The starting design is an 80-residue helical minibinder directed at tropomodulin from Rotaria magnacalcarata, of which the sequence used may be a single domain.

Target sequence: MQVASPEMLATSPDMLVALPGMATLTYLHLALNLIADEGAQALATLLETNRILTVIDLAFNQISIHGIKNLASASQKHSTMTTLDLRYNQTDANNREMLNDTANVLML

Starting binder: SPLTREEIRIQAKFMGPGASEEVRKFYKAWSAEKEKRGDEIIKRYLAENPNLTEDDLDWAAVSKELRKAIAEFIDEYFAQ

Predicted starting complex, target first:
């Protein structure tokens, strides 16, 4: 059975809900991929319905301030997430400073 | 039967409470190498450009170099 790539999974919300065992996943370790703002939005949308994720690692991807804001907003509403790692993405100091008060789970 | 290299790699990205010892061991090694090599690469860029801070780094370039280093680590991990 074919397994979708992490980039495909992160850029298509329908693919994310089709993952086997998605209801049991607590960790998404997606660092060092090529995920951009579209993928970040798909994950933000997943967080609206997922209630068991605790860690999402998106460090070293290609997410701009727009994708980070979407994820930060979704994470504020999420009850189980403890860590959303967005370090080393495509933001600058101004954009990171703007976000430093957004959500307790963020690593920027 | 034992998991293949590809199964271990994919399962480490999408872990749940039932992840096998093989998958957890690989993830721990991968995560440690990512942190170590990431830190080394960032420190080298800053040393080579002493007027820059982390805010000024070309993260696309850093990430590309780190992906290459981690791809090599993965090859070595499974070559045993």
């Amino acid at each position: 059975m074919q397994v979708a790539s992490p980039e495909m999974l992160a850029t298509s919300p329908d693919m994310l809900v089709a993952l086997p065992g998605m209801a049991t996943l607590t960790y998404l370790h997606l660092a060092l991929n090529l995920i951009a703002d579209e993928g970040a939005q798909a994950l933000a949308t997943l967080l609206e319905t997922n209630r068991i994720l605790t860690v999402i690692d998106l460090a070293f991807n290609q997410i701009s301030i727009h994708g980070i804001k979407n994820l930060a907003s979704a994470s504020q509403k999420h009850s189980t997430m403890t860590t959303l790692d967005l370090r080393y993405n495509q933001t600058d100091a101004n954009n990171r400073e703007m976000l430093n008060d957004t959500a307790n789970v963020l690593m920027l | 039967s034992p998991l293949t290299r590809e199964e271990i790699r994919i399962q480490a990205k999408f872990m749940g409470p039932g992840a096998s010892e093989e998958v957890r061991k690989f993830y721990k090694a991968w995560s440690a190498e990512k942190e170590k090599r990431g830190d080394e690469i960032i420190k080298r860029y800053l040393a080579e450009n002493p007027n820059l801070t982390e805010d000024d780094l070309d993260w696309a370039a850093v990430s590309k170099e780190l992906r290459k280093a981690i791809a090599e680590f993965i090859d070595e991990y499974f070559a045993q």

All structures here are modelled, and every verdict on binding is a prediction drawn from them, not a measurement.

The binder's first helix and the loop after it meet the target's N-terminal region. Binder Phe14 sits among target leucines 9, 19, 25, 28 and 30, while the backbones of binder Lys13 and Met15 hydrogen-bond to the strand running from target Thr26 to His29. The second and third helices cover nonpolar side chains on target loops: binder Lys34, Leu66, Arg67 and Ile70 surround Leu32, binder Trp59, Ser63 and Leu66 meet Phe60, and binder Ile42 and Trp59 rest on Tyr88. Binder Lys34, Glu35 and Asp55 form salt bridges with target Asp57, Arg87 and Arg96, respectively.

Each round makes one or two swaps in the binder and is judged against the baseline, the best design up to that point.

## Round 1: Ile42Leu

Once Ile42Leu is in the sequence, predicted affinity is lower. Both isomers pack against target Tyr88 from the second helix. Binder Ser63 loses its contact with target Phe60, but Trp30 and Asp55 gain contacts, so the interface offers no clear explanation. The starting design remains the baseline.

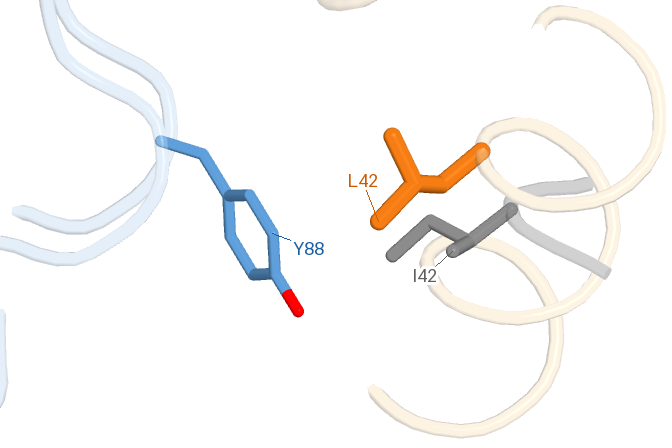
Ile42Leu beside target Tyr88, with the old side chain in gray, the new one in orange and target residues in blue. Only one of the repeated predictions is pictured each time, with dashes for its possible hydrogen bonds; the text counts only contacts that most of the models share.

## Round 2: Gly16Tyr and Arg67Phe

The pair Gly16Tyr and Arg67Phe likely disfavors complex formation. Tyrosine in the loop only grazes target Thr24 and Thr26, as glycine did, and phenylalanine barely reaches target Leu32, on which arginine packed. Binder Tyr27 also loses its hydrogen bond to target His29. Neither new ring finds a snug seat, and both swaps are dropped.

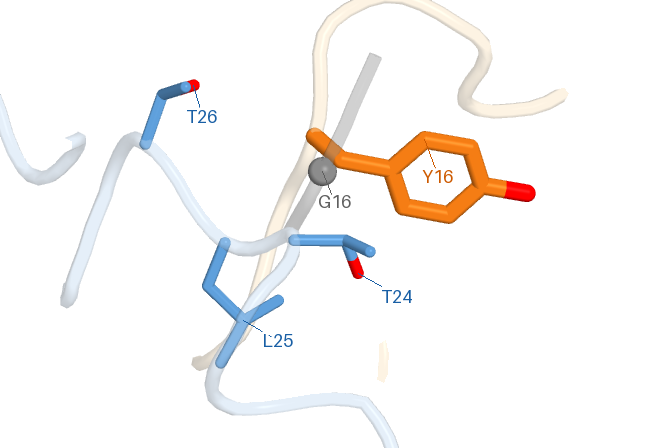
Gly16Tyr with target Thr24, Leu25 and Thr26.

## Round 3: Trp30Lys and Asp55Glu

Introducing Trp30Lys and Asp55Glu brings a predicted decline in binding. Tryptophan brushed target Ala31 and Leu32, whereas lysine has no lasting contact. Glutamate keeps aspartate's charge but loses the salt bridge to target Arg96 and the packing on Ala93, perhaps because its extra carbon misplaces the carboxylate. Either swap could be responsible, and neither is kept.

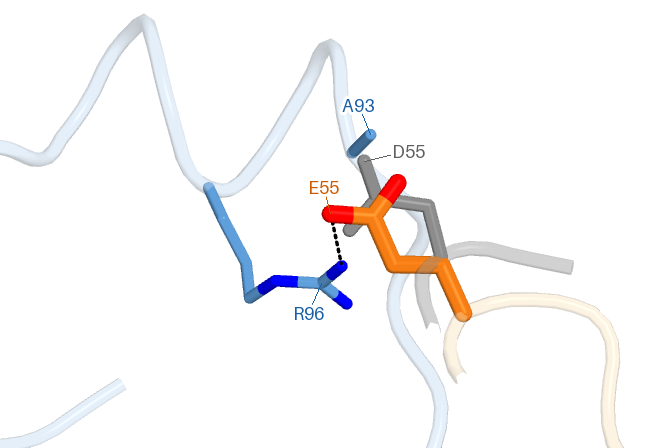
Asp55Glu with target Ala93 and Arg96.

## Round 4: Leu66Gln and Arg67Lys

For the Leu66Gln and Arg67Lys variant, the computed verdict is a severely impaired binder. Glutamine still lies against target Leu32 and Phe60, but a polar amide is probably a poor substitute for leucine on that greasy surface. Lysine trades arginine's packing on Leu32 for a hydrogen bond to its backbone, and binder Lys34 also slips off Leu32. The baseline stands.

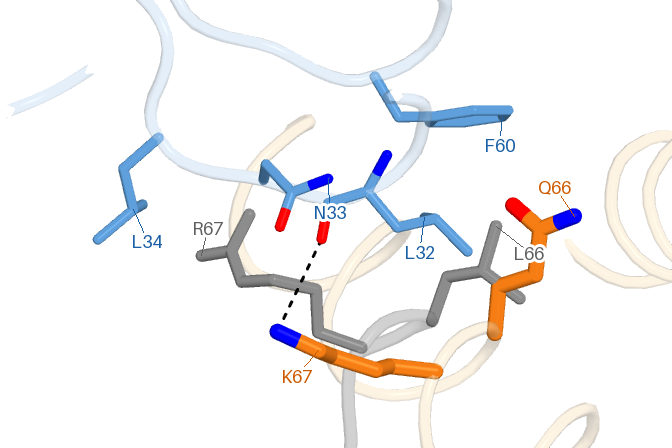
Leu66Gln and Arg67Lys with target Leu32, Asn33, Leu34 and Phe60.

## Round 5: Lys13Leu and Phe14Pro

With Lys13Leu and Phe14Pro in place, the binder is expected to bind the target worse. Leu13 loses the packing on target Pro6 and the backbone bond to His29, and Pro14 retains only a glancing contact with Leu25 of the target's leucine cluster. The pose shifts, and binder Met15 loses its backbone pairing with the strand. Proline, small and conformationally restrictive, is a plausible cause, though it is not tested alone. Both swaps are discarded.

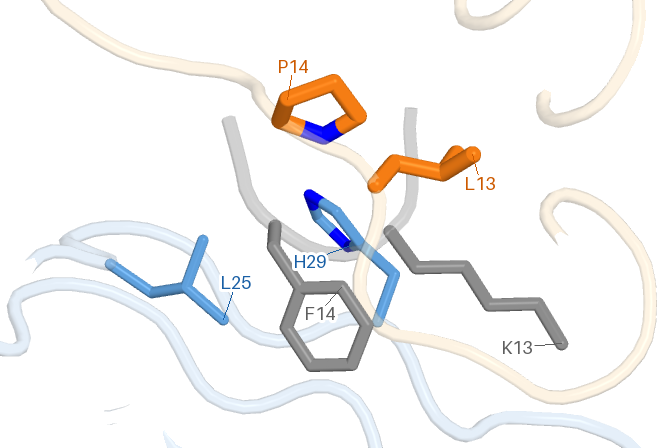
Phe14Pro and Lys13Leu near target Leu25 and His29, with the old binder laid onto the new pose.

## Round 6: Ile42Asn and Arg67Thr

Once Ile42Asn and Arg67Thr are in the sequence, predicted affinity is much lower. Asparagine still touches target Tyr88 but presents a polar group to the ring, and the short threonine hardly reaches target Leu32. Poorer nonpolar cover at either site could account for the drop. The starting design is still the baseline.

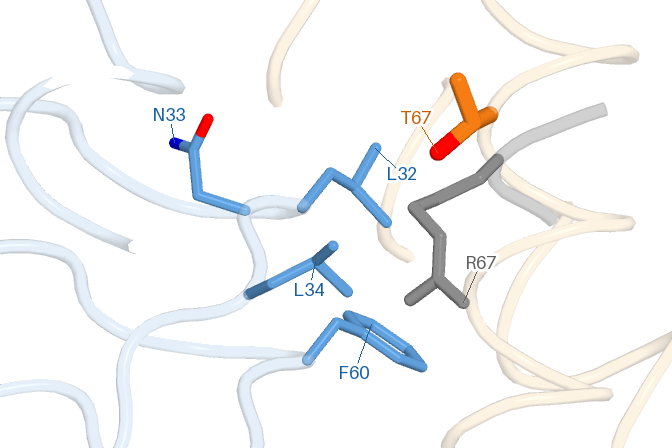
Arg67Thr with target Leu32, Asn33, Leu34 and Phe60.

## Round 7: Lys13Asn and Val62Leu

Together, Lys13Asn and Val62Leu likely favor complex formation. Asparagine keeps lysine's packing on target Pro6 and its backbone pairing with His29, and adds a side-chain hydrogen bond to the His29 backbone. Nearby, binder Phe14 picks up target Pro6 and Leu16, and the Met15 backbone gains a bond to Thr26. Val62 only skimmed target Phe60, and Leu62 has no persistent contact. The contacts point toward position 13, but the two effects are not separated. Both swaps enter the baseline.

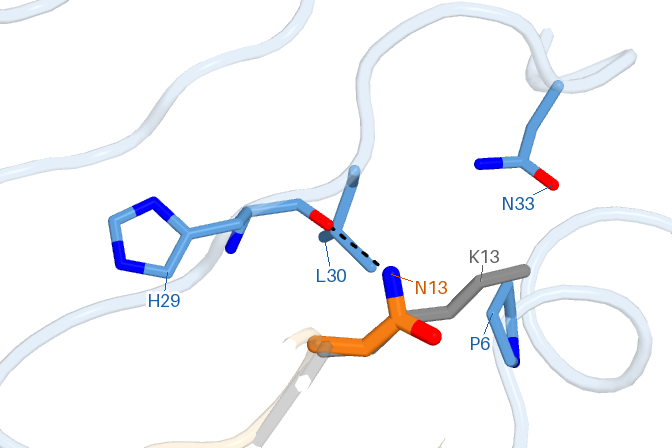
Lys13Asn with target Pro6, His29, Leu30 and Asn33.

## Round 8: Ile42Thr and Arg67Leu

Introducing Ile42Thr and Arg67Leu gives a predicted decline in binding. The smaller threonine keeps little of isoleucine's contact with target Tyr88. Leucine packs on target Leu32 as arginine did, but binder Ile70 loses its hold there. Thinner packing at one or both sites may be the cost, and the pair is set aside.

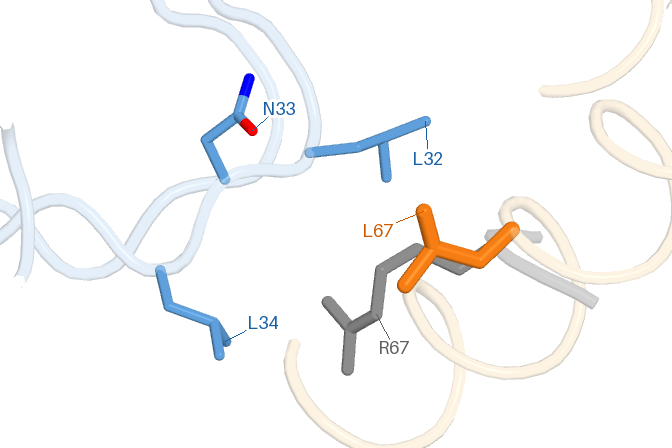
Arg67Leu with target Leu32, Asn33 and Leu34.

## Round 9: Ser63Ile

For the Ser63Ile variant, the computed verdict is a roughly equivalent binder. In this baseline serine only lightly touches target Leu32 and Phe60, while isoleucine packs on Phe60. Binder Lys34 meanwhile loses its salt bridge to target Asp57. The changes may cancel, or both may matter little. Serine stays.

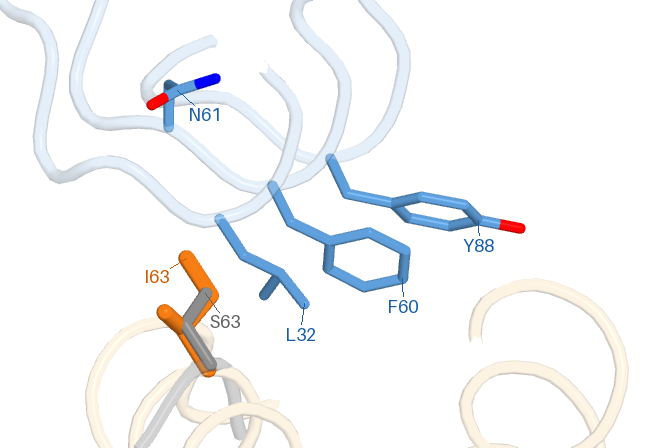
Ser63Ile with target Leu32, Phe60, Asn61 and Tyr88.

## Round 10: Met15Gln

With Met15Gln in place, the binder is expected to bind the target better. The loop keeps its backbone bonds to target Thr26 and Tyr27, and glutamine packs on His29 as well as Tyr27. An amide of about methionine's length may suit these aromatic but partly polar neighbors. Gln15 joins the baseline.

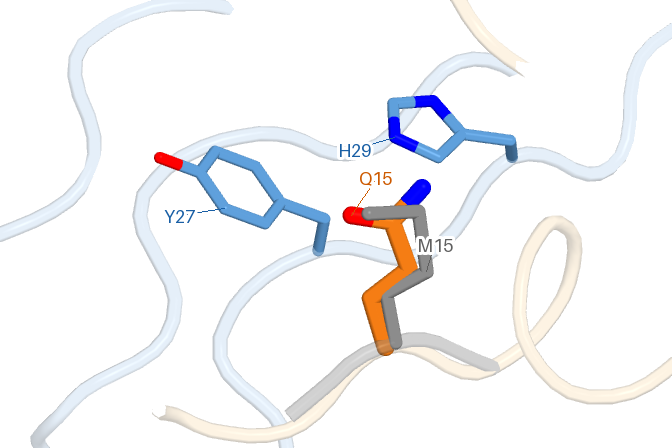
Met15Gln with target Tyr27 and His29.

## Round 11: Asn13Gln

Once Asn13Gln is in the sequence, predicted affinity is higher. Backbone pairing with target His29 persists. The longer side chain gives up Pro6 and its bond to the His29 backbone, instead packing on His29 and hydrogen-bonding to target Asn33. Binder Arg9 gains a salt bridge to target Glu7 and binder Arg67 reaches Leu34, although binder Glu35 loses Arg87. The amide's extra reach plausibly improves the fit, and Gln13 is carried forward.

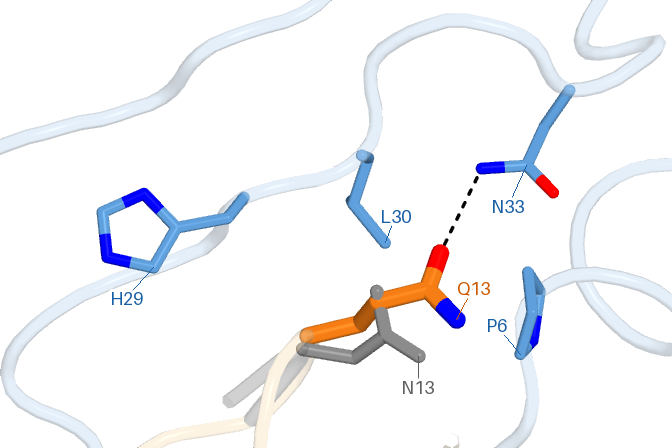
Asn13Gln with target Pro6, His29, Leu30 and Asn33.

## Round 12: Arg9Ser

Arg9Ser likely disfavors complex formation strongly. Serine is too short, and lacks the charge, to replace arginine's salt bridge from the first helix to target Glu7. Binder Phe14 also loses target Ser5 and Pro6 while gaining Leu19, which suggests that arginine helps hold the target's N-terminal segment against the binder. Arg9 is retained.

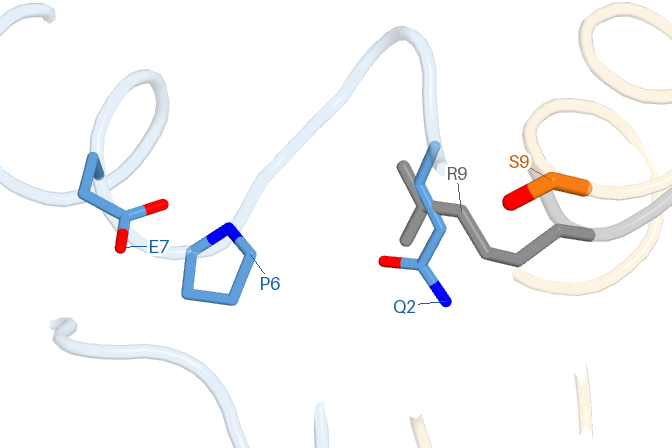
Arg9Ser with target Gln2, Pro6 and Glu7.

## Round 13: Arg9Gly and Gln13Asn

Introducing Arg9Gly and Gln13Asn brings a steep predicted decline in binding. Glycine removes the bridge to target Glu7 and may also loosen the helix. Asparagine returns to target Pro6, without glutamine's packing on His29 or its bond to Asn33. Rounds 11 and 12 suggest that both changes contribute, and neither is adopted.

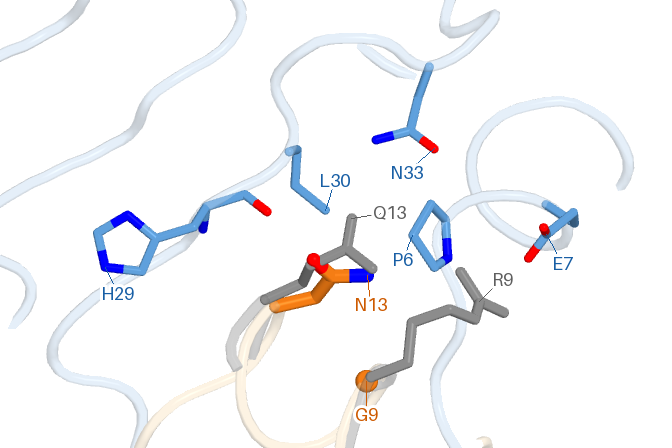
Gln13Asn and Arg9Gly with target Pro6, Glu7, His29, Leu30 and Asn33.

## Round 14: Phe14Leu and Ser63Ile

For the Phe14Leu and Ser63Ile variant, the computed verdict is a severely impaired binder. Phenylalanine fills a pocket lined by target Ala4, Ser5, Pro6, Leu9, Met22, Leu25, Leu28 and Leu30, whereas leucine packs only on Leu25. The bonds from binder Arg9 to target Glu7 and from binder Gln13 to Asn33 also vanish. Ile63 keeps target Phe60 and adds Asn61. Since Ser63Ile was about neutral on an earlier baseline, the missing ring is the likelier cause. The baseline is unchanged.

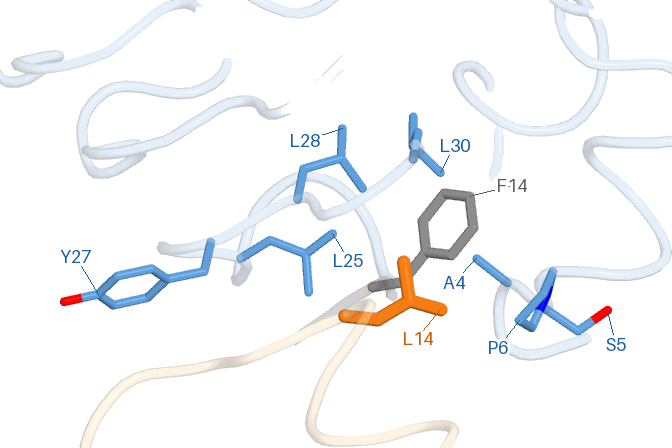
Phe14Leu with target Ala4, Ser5, Pro6, Leu25, Tyr27, Leu28 and Leu30.

## Round 15: Phe14Leu and Ser63Lys

With Phe14Leu and Ser63Lys in place, the binder is expected to bind the target far worse. Lysine keeps serine's packing on target Phe60 and adds a hydrogen bond to the Asn33 backbone. Leu14 again holds only target Leu25, and the same Arg9 and Gln13 bonds disappear. A similar result with a different residue at position 63 strengthens the inference that leucine underfills the pocket. Neither swap is kept.

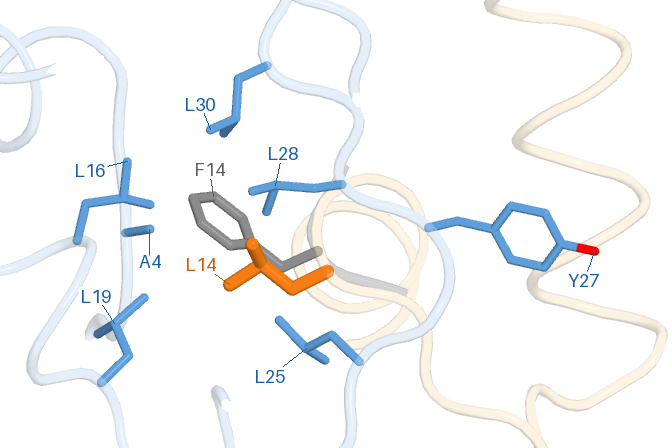
Phe14Leu with target Ala4, Leu16, Leu19, Leu25, Tyr27, Leu28 and Leu30.

## Round 16: Leu66Ala

Once Leu66Ala is in the sequence, predicted affinity is lower. Leucine spans target Leu32 and Phe60, while alanine's methyl group scarcely touches Leu32. Farther away, the binder's bonds to target Glu7 and Asn33 lapse, and binder Lys34 and Glu35 approach like charges on the target, even as Glu35 regains Arg87. Together with round 4, this suggests that the site needs both bulk and nonpolar character. Leu66 stays.

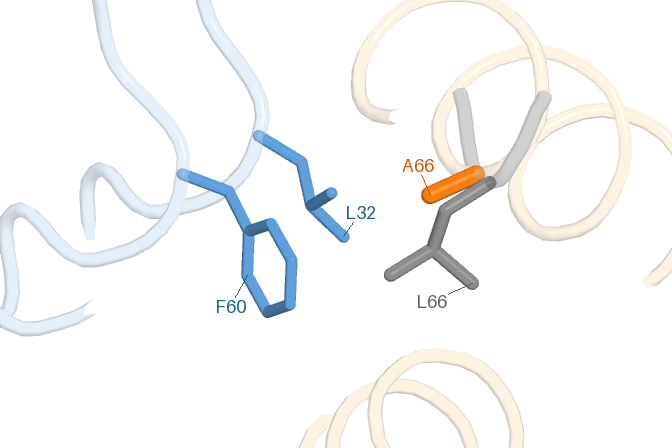
Leu66Ala with target Leu32 and Phe60.

## Round 17: Gln13Lys

Gln13Lys likely disfavors complex formation. Restoring the original lysine preserves the backbone pairing with target His29 and recovers Pro6, but forfeits the packing on His29 and the hydrogen bond to Asn33. Binder Arg67 also loses target Leu34. This single swap supports the idea that glutamine's amide suits the site better than a long cationic chain, and Gln13 is retained.

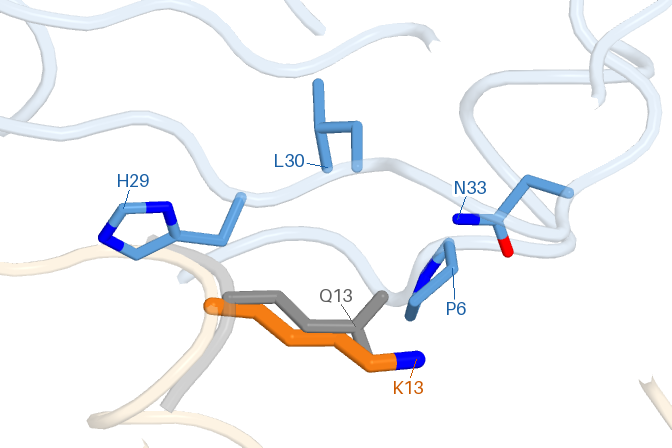
Gln13Lys with target Pro6, His29, Leu30 and Asn33.

## The resulting design

The best design overall is the baseline set in round 11, which differs from the start by Lys13Gln, Met15Gln and Val62Leu. It is predicted to bind far better than the starting design, and its interface is modelled with confidence.

Final binder: SPLTREEIRIQAQFQGPGASEEVRKFYKAWSAEKEKRGDEIIKRYLAENPNLTEDDLDWAALSKELRKAIAEFIDEYFAQ

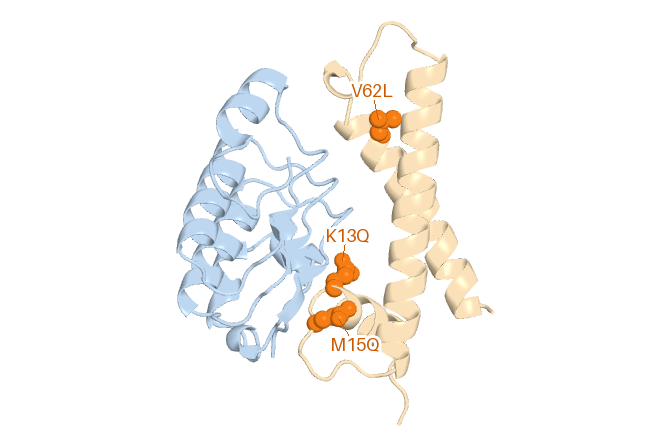
The whole final complex, with the target in pale blue, the binder in pale orange and side chains that differ from the start as orange spheres.

The predictions favor a binder that fills the target's leucine-rich pocket with a large aromatic side chain, Phe14, and pairs its backbone with the adjacent strand. On either side they favor glutamine: Gln13 packs on target His29 and reaches Asn33, and Gln15 lies across target Tyr27 and His29. A long, positive side chain at binder position 9 is preferred opposite target Glu7.

Over target Leu32, Phe60 and Tyr88, the models favor substantial nonpolar cover, supplied by binder Ile42, Trp59, Leu66, Ile70 and the long side chain of Arg67. Shape appears to matter, since even leucine is a poorer choice at position 42, whereas position 63 tolerates isoleucine. The case for Arg67, and for Asp55 opposite target Arg96, rests on paired swaps only, and Leu62 has no demonstrated benefit of its own.

The predictions argue against shrinking the side chains at binder positions 9, 14 or 66, placing proline in the strand-pairing loop and, less certainly, putting polar groups at positions 42 and 66. Extra bonds elsewhere are not predicted to make up for an underfilled pocket.